# Mutating a minibinder against an Spx/MgsR family protein

The target is a bacterial Spx/MgsR family RNA polymerase-binding regulatory protein.

Target sequence: MIKIYTVASCSSCKKAKEWLEKQNLAYQEINLVTSRICKEDILEILALTEEGTGDIISRRSQAYQRLNIDFETIKLNDLIQIIEENPTLLRRPLIVDHKRLQVGYNDDEIRKFLPRKKREIQIKVATEASYNLDIEEQFHEG

Starting binder sequence: MEEILRAFRNPDASNAERRRALEIVRREFDPEEMPVSAYQFLLWAERALDDPDSPESFEELAQLHKRKREDFMDVLDELFEEEQ

Co-folded model of the target and the binder:
């Protein structure tokens, strides 16, 4: 199941939802302000980052500037509490399934959420369209 | 234990030794008490070791995250100092 973490009045969030709907991909929307983001959600997102907190923390947010914290040196439990108390620290949208994370909206990168069949069709004459890894991304792995 | 430190300092350590070391760290240490950077290395190391057929060596991937590795090793060093 794809999760998308959003806020109100977020144009990139709207673009991401419209793309998912156009592709007939089911998703769960989680509003960061009205639906309290929990520790388990924060840990899941962190686990999928490539560079850590720098991938998901918005340096433009008022909370980031006011807190003036080094997010890499604080304890993990303090990071969790800070995000729970200041959800606007997170970059938006965050799009997650059990394997992948997308931060923000990007027309090309979001295609990684397509089912294997659709991704193969959109790959031009690529030799890797039926690779075994793509087969394992089918939805009957249990 | 020095065995755990060697699993991450010795470039010739086996992936099985590294997996065992990570299991011990998870059991003995509360990850919520780690600095975020050290916890991120723990996560990265677990992901890298889950794929036994990966063409990249653990050492090649660890070079990409040297600073986080150092922070993780500092956590381990403190743990073993407390046990002495």
């Amino acid at each position: 199941m794809i999760k998308i973490y959003t806020v109100a009045s977020c144009s990139s969030c709207k673009k991401a939802k419209e793309w998912l709907e156009k592709q007939n991909l089911a998703y769960q929307e989680i509003n960061l302000v009205t639906s309290r983001i929990c520790k388990e959600d924060i840990l899941e997102i962190l686990a999928l980052t490539e560079e850590g907190t720098g991938d998901i923390i918005s340096r433009r947010s008022q909370a980031y500037q006011r807190l003036n914290i080094d997010f890499e040196t604080i304890k993990l439990n303090d990071l969790i509490q800070i995000i729970e108390e200041n959800p606007t620290l997170l970059r938006r949208p965050l799009i997650v399934d059990h394997k992948r994370l997308q931060v923000g909206y990007n027309d090309d990168e979001i295609r990684k959420f397509l089912p294997r069949k659709k991704r193969e069709i959109q790959i031009k004459v690529a030799t890797e369209a039926s690779y075994n890894l793509d087969i394992e991304e089918q939805f009957h792995e249990g | 234990m020095e065995e755990i430190l060697r699993a991450f300092r010795n470039p010739d350590a086996s992936n099985a030794e590294r997996r065992r070391a990570l299991e011990i760290v998870r059991r003995e240490f509360d990850p919520e008490e780690m600095p975020v950077s050290a916890y991120q290395f723990l996560l990265w190391a677990e992901r890298a070791l889950d794929d036994p057929d990966s063409p990249e060596s653990f050492e090649e991937l660890a070079q990409l995250h040297k600073r986080k590795r150092e922070d993780f090793m500092d956590v381990l060093d403190e743990l073993f100092e407390e046990e002495q």

Every structure and outcome here is a computed prediction, not a laboratory measurement.

## Candidate 1: L64R

In simulations of the complex, the L64R variant binds about as favorably as the starting design, our first baseline. The binder's L64, in helix 4, has no steady contact with the target. Arginine is longer and positively charged, and it reaches a target loop to form a salt bridge with E51 and a hydrogen bond to the backbone of E50. These plausible contacts bring no clear gain, so the baseline keeps L64.

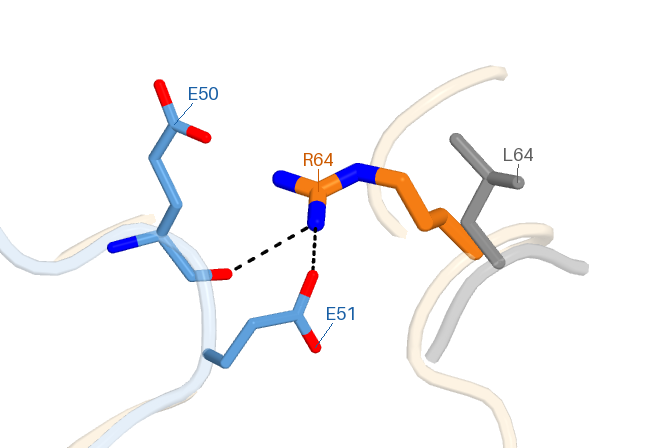
L64R beside target E50 and E51, with the old side chain in gray, the new one in orange and target residues in blue. Each close-up shows one of several predicted models, with close polar atoms joined by dashes; the text counts only contacts that most of the models share.

## Candidate 2: K68Y

One would expect the K68Y variant to bind about as tightly as the baseline. In binder helix 5, K68 hydrogen-bonds to the backbone of target E51 and forms a salt bridge with target E72. Tyrosine preserves the hydrogen bond and rests against E72 instead. Packing seems to make up for the lost charge pair, and the baseline is unchanged.

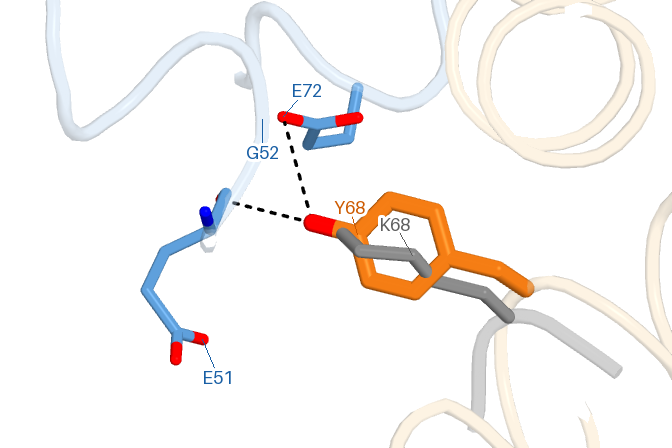
K68Y with target E51, G52 and E72.

## Candidate 3: H65Q

The thing to know about H65Q is that it leaves the predicted interaction essentially alone. The binder's loop residue H65 only grazes target E50 and E51, and glutamine grazes just E51. Elsewhere, binder V36 gains contact with target L76, while binder Q40 loses contact with target G52. These shifts may cancel out, and the mutation is not kept.

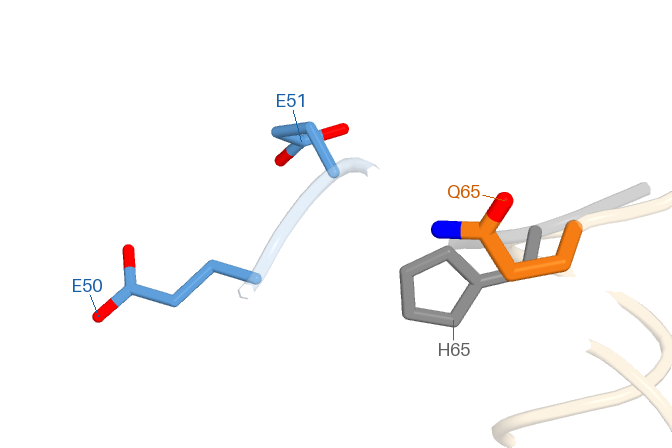
H65Q near target E50 and E51.

## Candidate 4: L64R + K68Y + E70R

Under L64R + K68Y + E70R, the binder's predicted affinity moves upward. R64 again adds a salt bridge to target E51 and a hydrogen bond to the backbone of target E50. Y68 again holds the E51 backbone and trades the salt bridge with target E72 for packing. Binder position 70, in helix 5, makes no lasting contact before or after.

Neither L64R nor K68Y helps alone, so they may work together, or the charge reversal at 70 may suit this glutamate-rich part of the target from a distance. We cannot separate these explanations. All three mutations enter the new baseline.

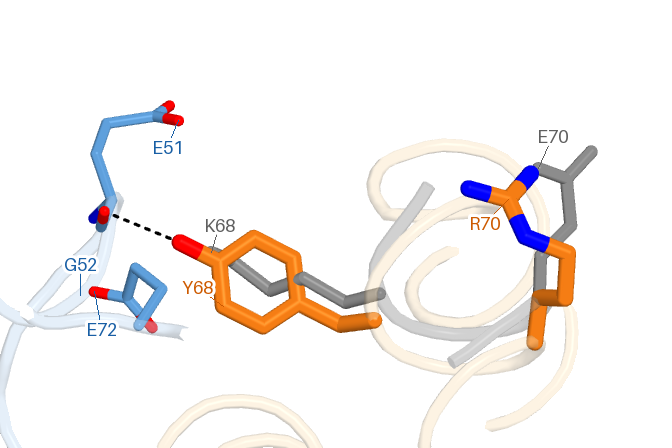
K68Y + E70R with target E51, G52 and E72.

## Candidate 5: E32Q + E33N + R47L

Modelled with the target, the E32Q + E33N + R47L variant binds about as favorably as the baseline. The binder's loop residues E32 and E33 give up their salt bridges to target K39 and K75. In exchange, Q32 hydrogen-bonds to K39 and keeps its backbone pairing with target N77, while N33 hydrogen-bonds to N77 and, through its backbone, to K75. Binder position 47, in helix 3, only brushes target A47 and L48 either way. Neutral polar groups appear able to stand in for the charges here, but none of these mutations is adopted.

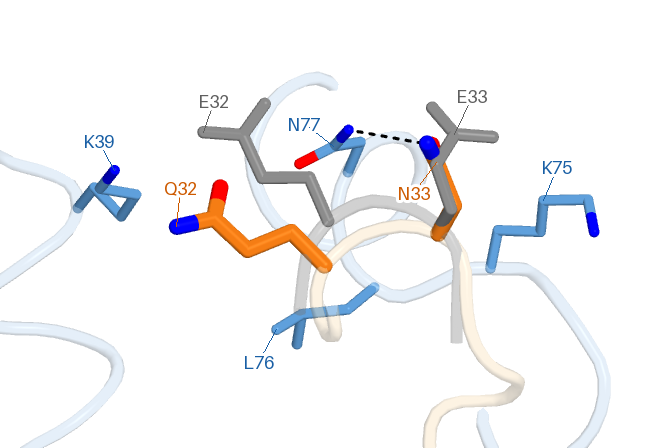
E32Q + E33N with target K39, K75, L76 and N77.

## Candidate 6: R64H

The R64H variant is expected to hold the target about as tightly as the baseline does. Histidine is shorter and mostly uncharged, and it loses both the salt bridge to target E51 and the hydrogen bond to the E50 backbone. Meanwhile, binder E32 gains a backbone hydrogen bond with target L76. Either this compensates, or arginine's contacts contribute little. R64 stays.

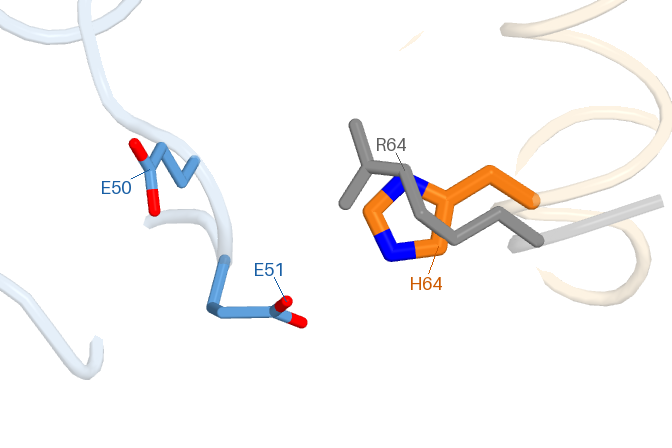
R64H beside target E50 and E51.

## Candidate 7: L43A

What to know about L43A is that it strengthens the predicted interaction. The binder's L43, in helix 3, lies against L46 and A47 of a target helix. Alanine touches only A47, and binder Q40 also stops packing against target L46.

The shorter contact list does not explain the gain. Perhaps leucine crowds the place where the helices meet, whereas alanine fits easily and also favors helix formation. L43A joins the baseline.

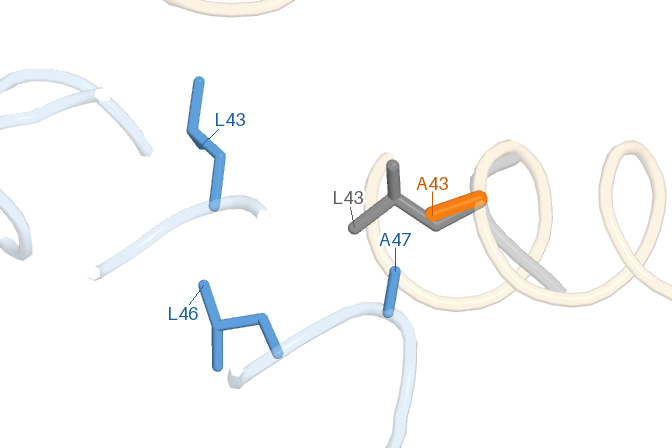
Binder L43A facing the target's L43, L46 and A47.

## Candidate 8: E32W + R47T + H65N

Under E32W + R47T + H65N, the computed affinity moves downward. W32 adds packing against target L43 and L76 but forfeits the salt bridge to target K39. In the current baseline, binder R47 lies against target A47 and L48 and hydrogen-bonds to the backbone of target K99, while binder H65 bonds to the backbone of target E50 and leans on E51. The smaller T47 and N65 keep none of this.

New hydrogen bonds from binder Y39 to the target L43 backbone and from binder Y68 to target E72 apparently cannot cover the losses. No single mutation can be blamed, and all three are dropped.

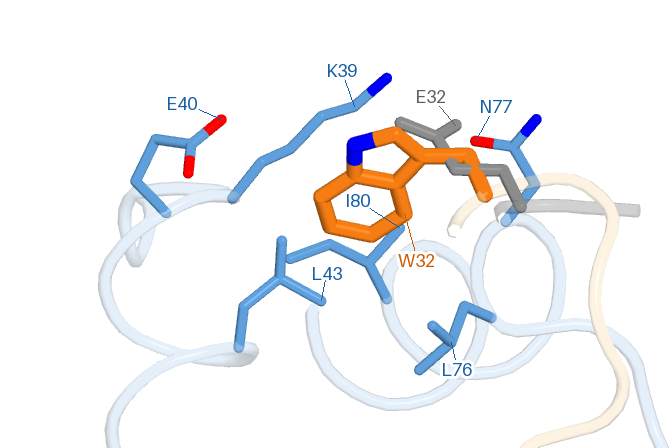
E32W among target K39, L43, L76, N77 and I80.

## Candidate 9: Y39W

In the simulated complex, the Y39W variant binds about as favorably as the baseline. From binder helix 3, Y39 sits on a hydrophobic patch made of target L43, L46 and L76. Tryptophan covers the same leucines, which suggests that the patch has room for a larger ring without needing one. The baseline keeps tyrosine.

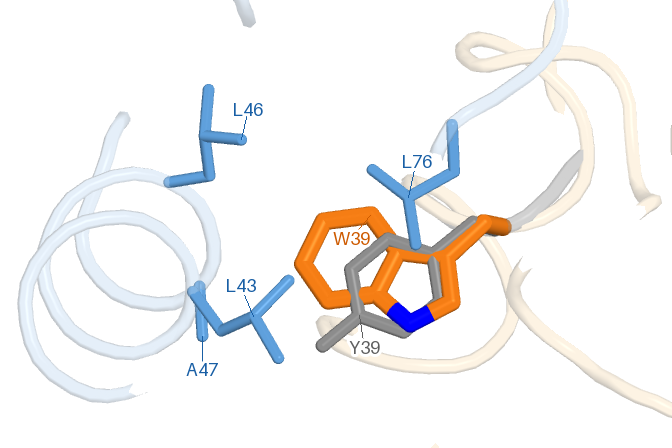
Y39W with target L43, L46, A47 and L76.

## Candidate 10: P35D

One would expect the P35D variant to bind far more weakly than the baseline. P35, in the loop just before binder helix 3, only skims the target loop from E72 to K75. Aspartate forms a salt bridge with target K75, but binder E33 loses its own bridge to that lysine. Binder V36 also loses its backbone hydrogen bond with target E72, and binder S37 no longer packs against E72. Hydrogen bonds gained by binder E33 and Y39 do not rescue the design.

Proline restricts backbone motion, so it probably positions its neighbors to pair with the target loop. A residue can matter greatly while touching very little. P35 stays.

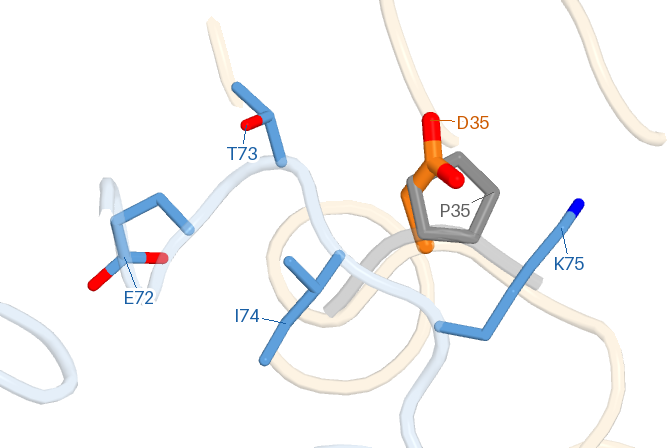
P35D alongside target E72, T73, I74 and K75.

## Candidate 11: E2S + Y39W + L79K

The main point about E2S + Y39W + L79K is that it strengthens the modelled interaction. W39 occupies tyrosine's place on target L43, L46 and L76. Binder positions 2, in helix 1, and 79, in helix 5, have no stable target contact in either form.

Since Y39W alone is neutral on this same baseline, the gain seems to need at least one of the other mutations. Both make the binder less negative, which could alter long-range electrostatics, but the contacts offer no explanation. All three are carried forward.

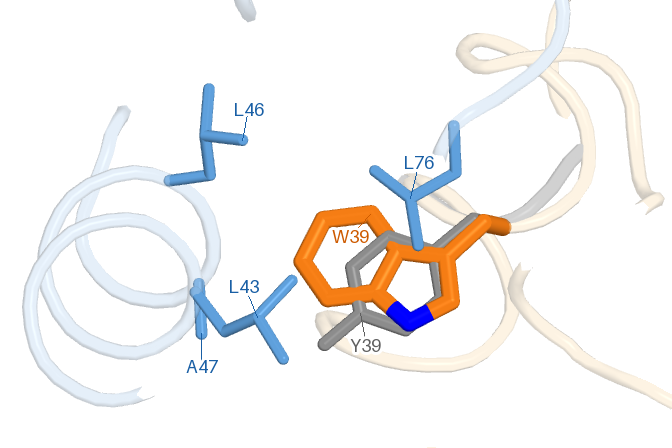
Y39W facing target L43, L46, A47 and L76.

## Candidate 12: Q63R

Under Q63R, the predicted affinity hardly moves. Position 63 is next to R64 in binder helix 4, yet neither glutamine nor arginine engages the target. Successive residues in a helix point in different directions, and merely adding positive charge seems insufficient. The baseline keeps Q63.

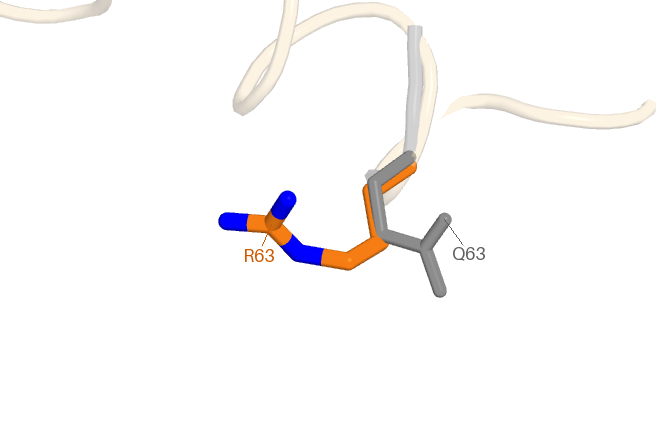
Q63R, with no target residue close enough to be drawn.

## Candidate 13: N10S + Q40L + H65Q

In simulations, the N10S + Q40L + H65Q variant binds about as favorably as the baseline. In binder helix 3, Q40 hydrogen-bonds to the backbone of target L46 and touches target G52. Leucine keeps the G52 contact and replaces the bond with packing against L46. Binder Q65 preserves histidine's bond to the backbone of target E50 and hydrogen-bonds to E51 instead of leaning on it. Binder loop position 10 remains out of contact.

Binder W39 also gains contact with target A47, and binder R67 a salt bridge to target E72. The exchanges appear to balance, and the baseline stands.

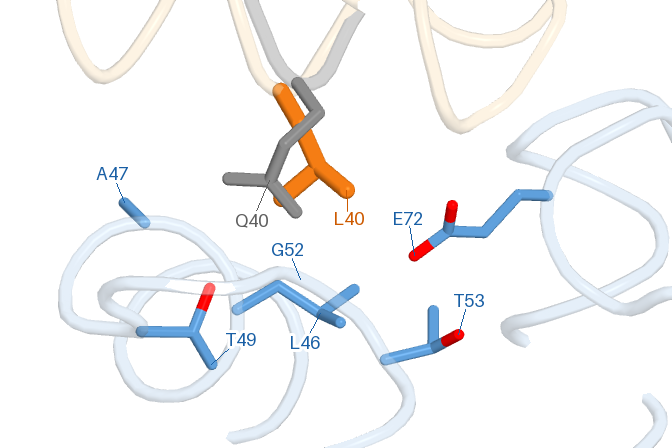
Q40L among target L46, A47, T49, G52, T53 and E72.

## Candidate 14: H65Q + V75W + F80I

One would expect H65Q + V75W + F80I to leave binding about as tight as in the baseline. Q65 again keeps the hydrogen bond to the backbone of target E50 and swaps packing on target E51 for a hydrogen bond. Positions 75 and 80 of binder helix 5 make no steady target contact before or after. Glutamine looks like an adequate polar substitute for histidine, but nothing is carried forward.

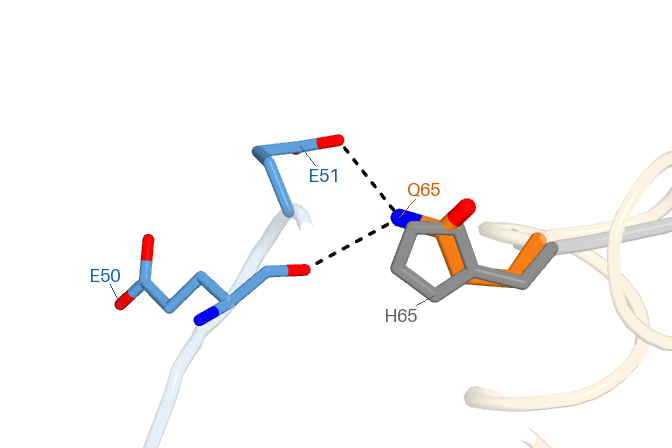
H65Q with target E50 and E51.

## Candidate 15: W39F

The thing to know about W39F is that it leaves the predicted interaction much as it is. Phenylalanine contacts target L43, L46 and L76 just as tryptophan does, and binder Q40 gains packing against L46. With tyrosine, tryptophan and phenylalanine comparable in single swaps, the leucine patch probably cares more about a hydrophobic ring than about its size or polar atoms. W39 remains.

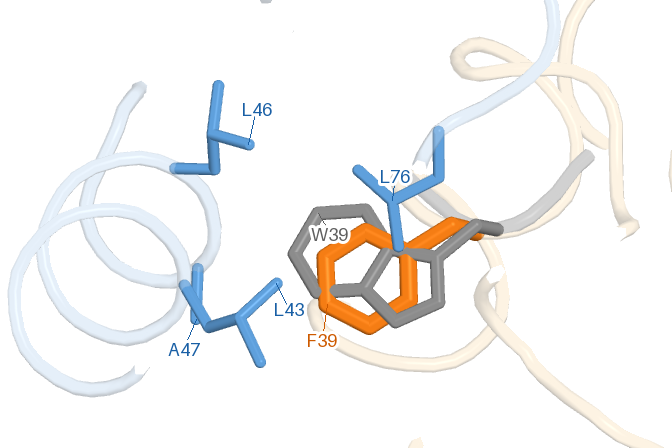
W39F with target L43, L46, A47 and L76.

## Candidate 16: W44Y

Under W44Y, the computed affinity stays roughly level. W44, in binder helix 3, spreads across the target loop from T49 to G52 and hydrogen-bonds to the T49 backbone. Tyrosine packs only against T49, but it hydrogen-bonds to that side chain and to the target backbone at T49, E50 and G52. Binder R47 also gains a bond to the backbone of target A47, and binder R67 a salt bridge to target E72. Polar contacts seem to offset the smaller ring, and W44 is retained.

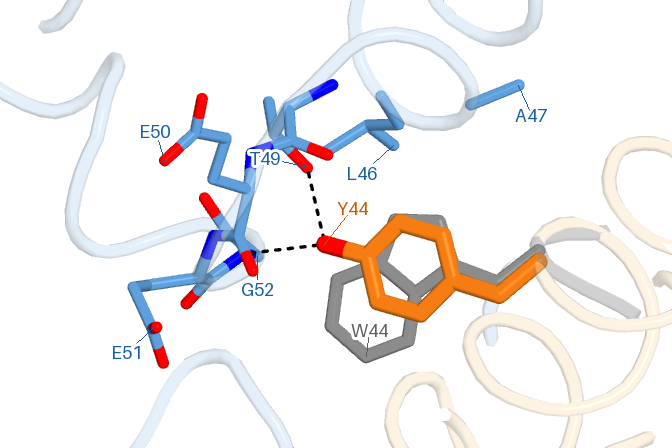
W44Y beside target T49, E50, E51 and G52.

## Candidate 17: E33K

In the modelled complex, the E33K variant binds about as favorably as the baseline. Reversing this loop residue's charge removes its salt bridge to target K75, leaving a lysine in only glancing contact with target K75 and N77. The bridge is probably worth little, as is common for charge pairs exposed to water. The baseline keeps E33.

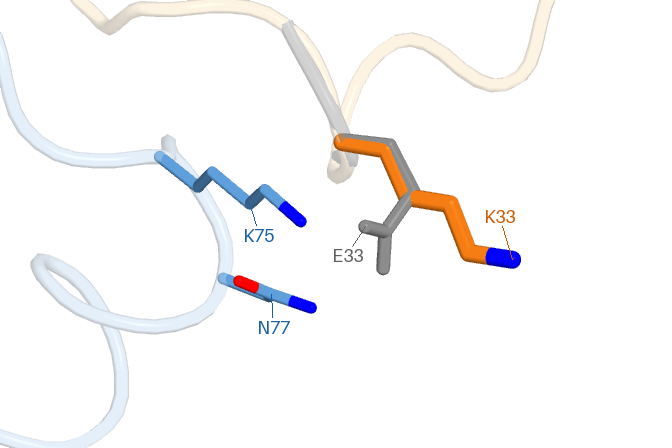
E33K near target K75 and N77.

## Candidate 18: M34F

The M34F variant is expected to bind about as tightly as the baseline. This binder loop position hydrogen-bonds to target L76 backbone to backbone, which phenylalanine does too, so the side chain may matter little. Nearby, binder E32 and E33 gain hydrogen bonds to target N77, while E32 loses its packing there and its backbone bond with L76. M34 stays.

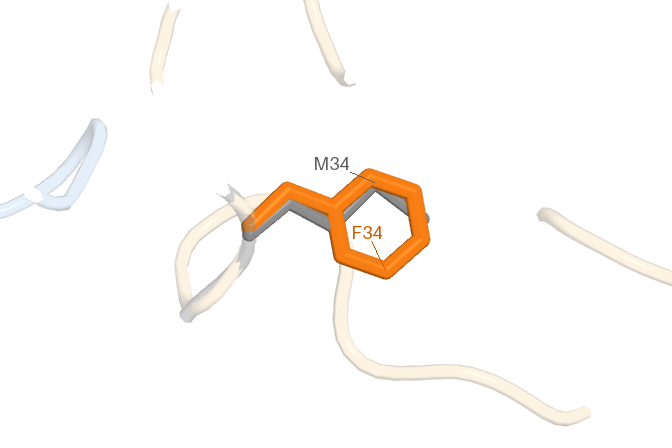
M34F, with no target residue near enough to be shown.

## The final design

The best design is candidate 11, which carries E2S + Y39W + L43A + L64R + K68Y + E70R + L79K. It is predicted to bind far more favorably than the starting design, and its interface is modelled with confidence.

Final binder sequence: MSEILRAFRNPDASNAERRRALEIVRREFDPEEMPVSAWQFLAWAERALDDPDSPESFEELAQRHKRYRRDFMDVLDEKFEEEQ

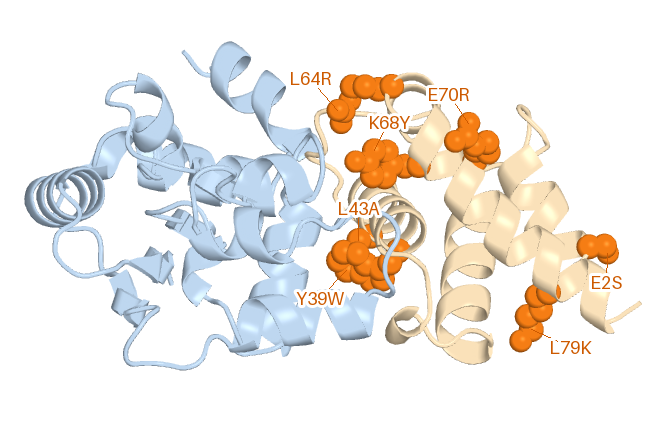
The whole final complex, with the target in pale blue, the binder in pale orange and side chains that differ from the start as orange spheres.

## What this target wants from a binder

The predictions favor a binder whose residues 32 to 37 pair, backbone to backbone, with target E72, I74, L76 and N77. Keep proline at binder position 35, where aspartate causes the largest predicted loss. Binder V36 supplies hydrophobic packing against target I74, L76 and L79, and S37 hydrogen-bonds to target E72, although no candidate tests either. Binder positions 33 and 34 are more forgiving.

Along binder helix 3, the predictions favor an aromatic ring at 39 for the target's leucine patch, a small alanine in place of leucine at 43 opposite target A47, and tryptophan or tyrosine at 44 against the target loop from T49 to G52. Position 40 appears to accept glutamine or leucine.

Facing the target's acidic E50, E51 and E72, the favored design offers hydrogen-bond donors: arginine at 64, though histidine is tolerated, histidine or glutamine at 65, and tyrosine at 68. Avoid combining a bulky residue at binder position 32 with shorter ones at 47 and 65. Keep L64R + K68Y + E70R and E2S + Y39W + L79K as sets, since their predicted gains appear as sets, and do not count on an extra salt bridge alone to raise predicted affinity.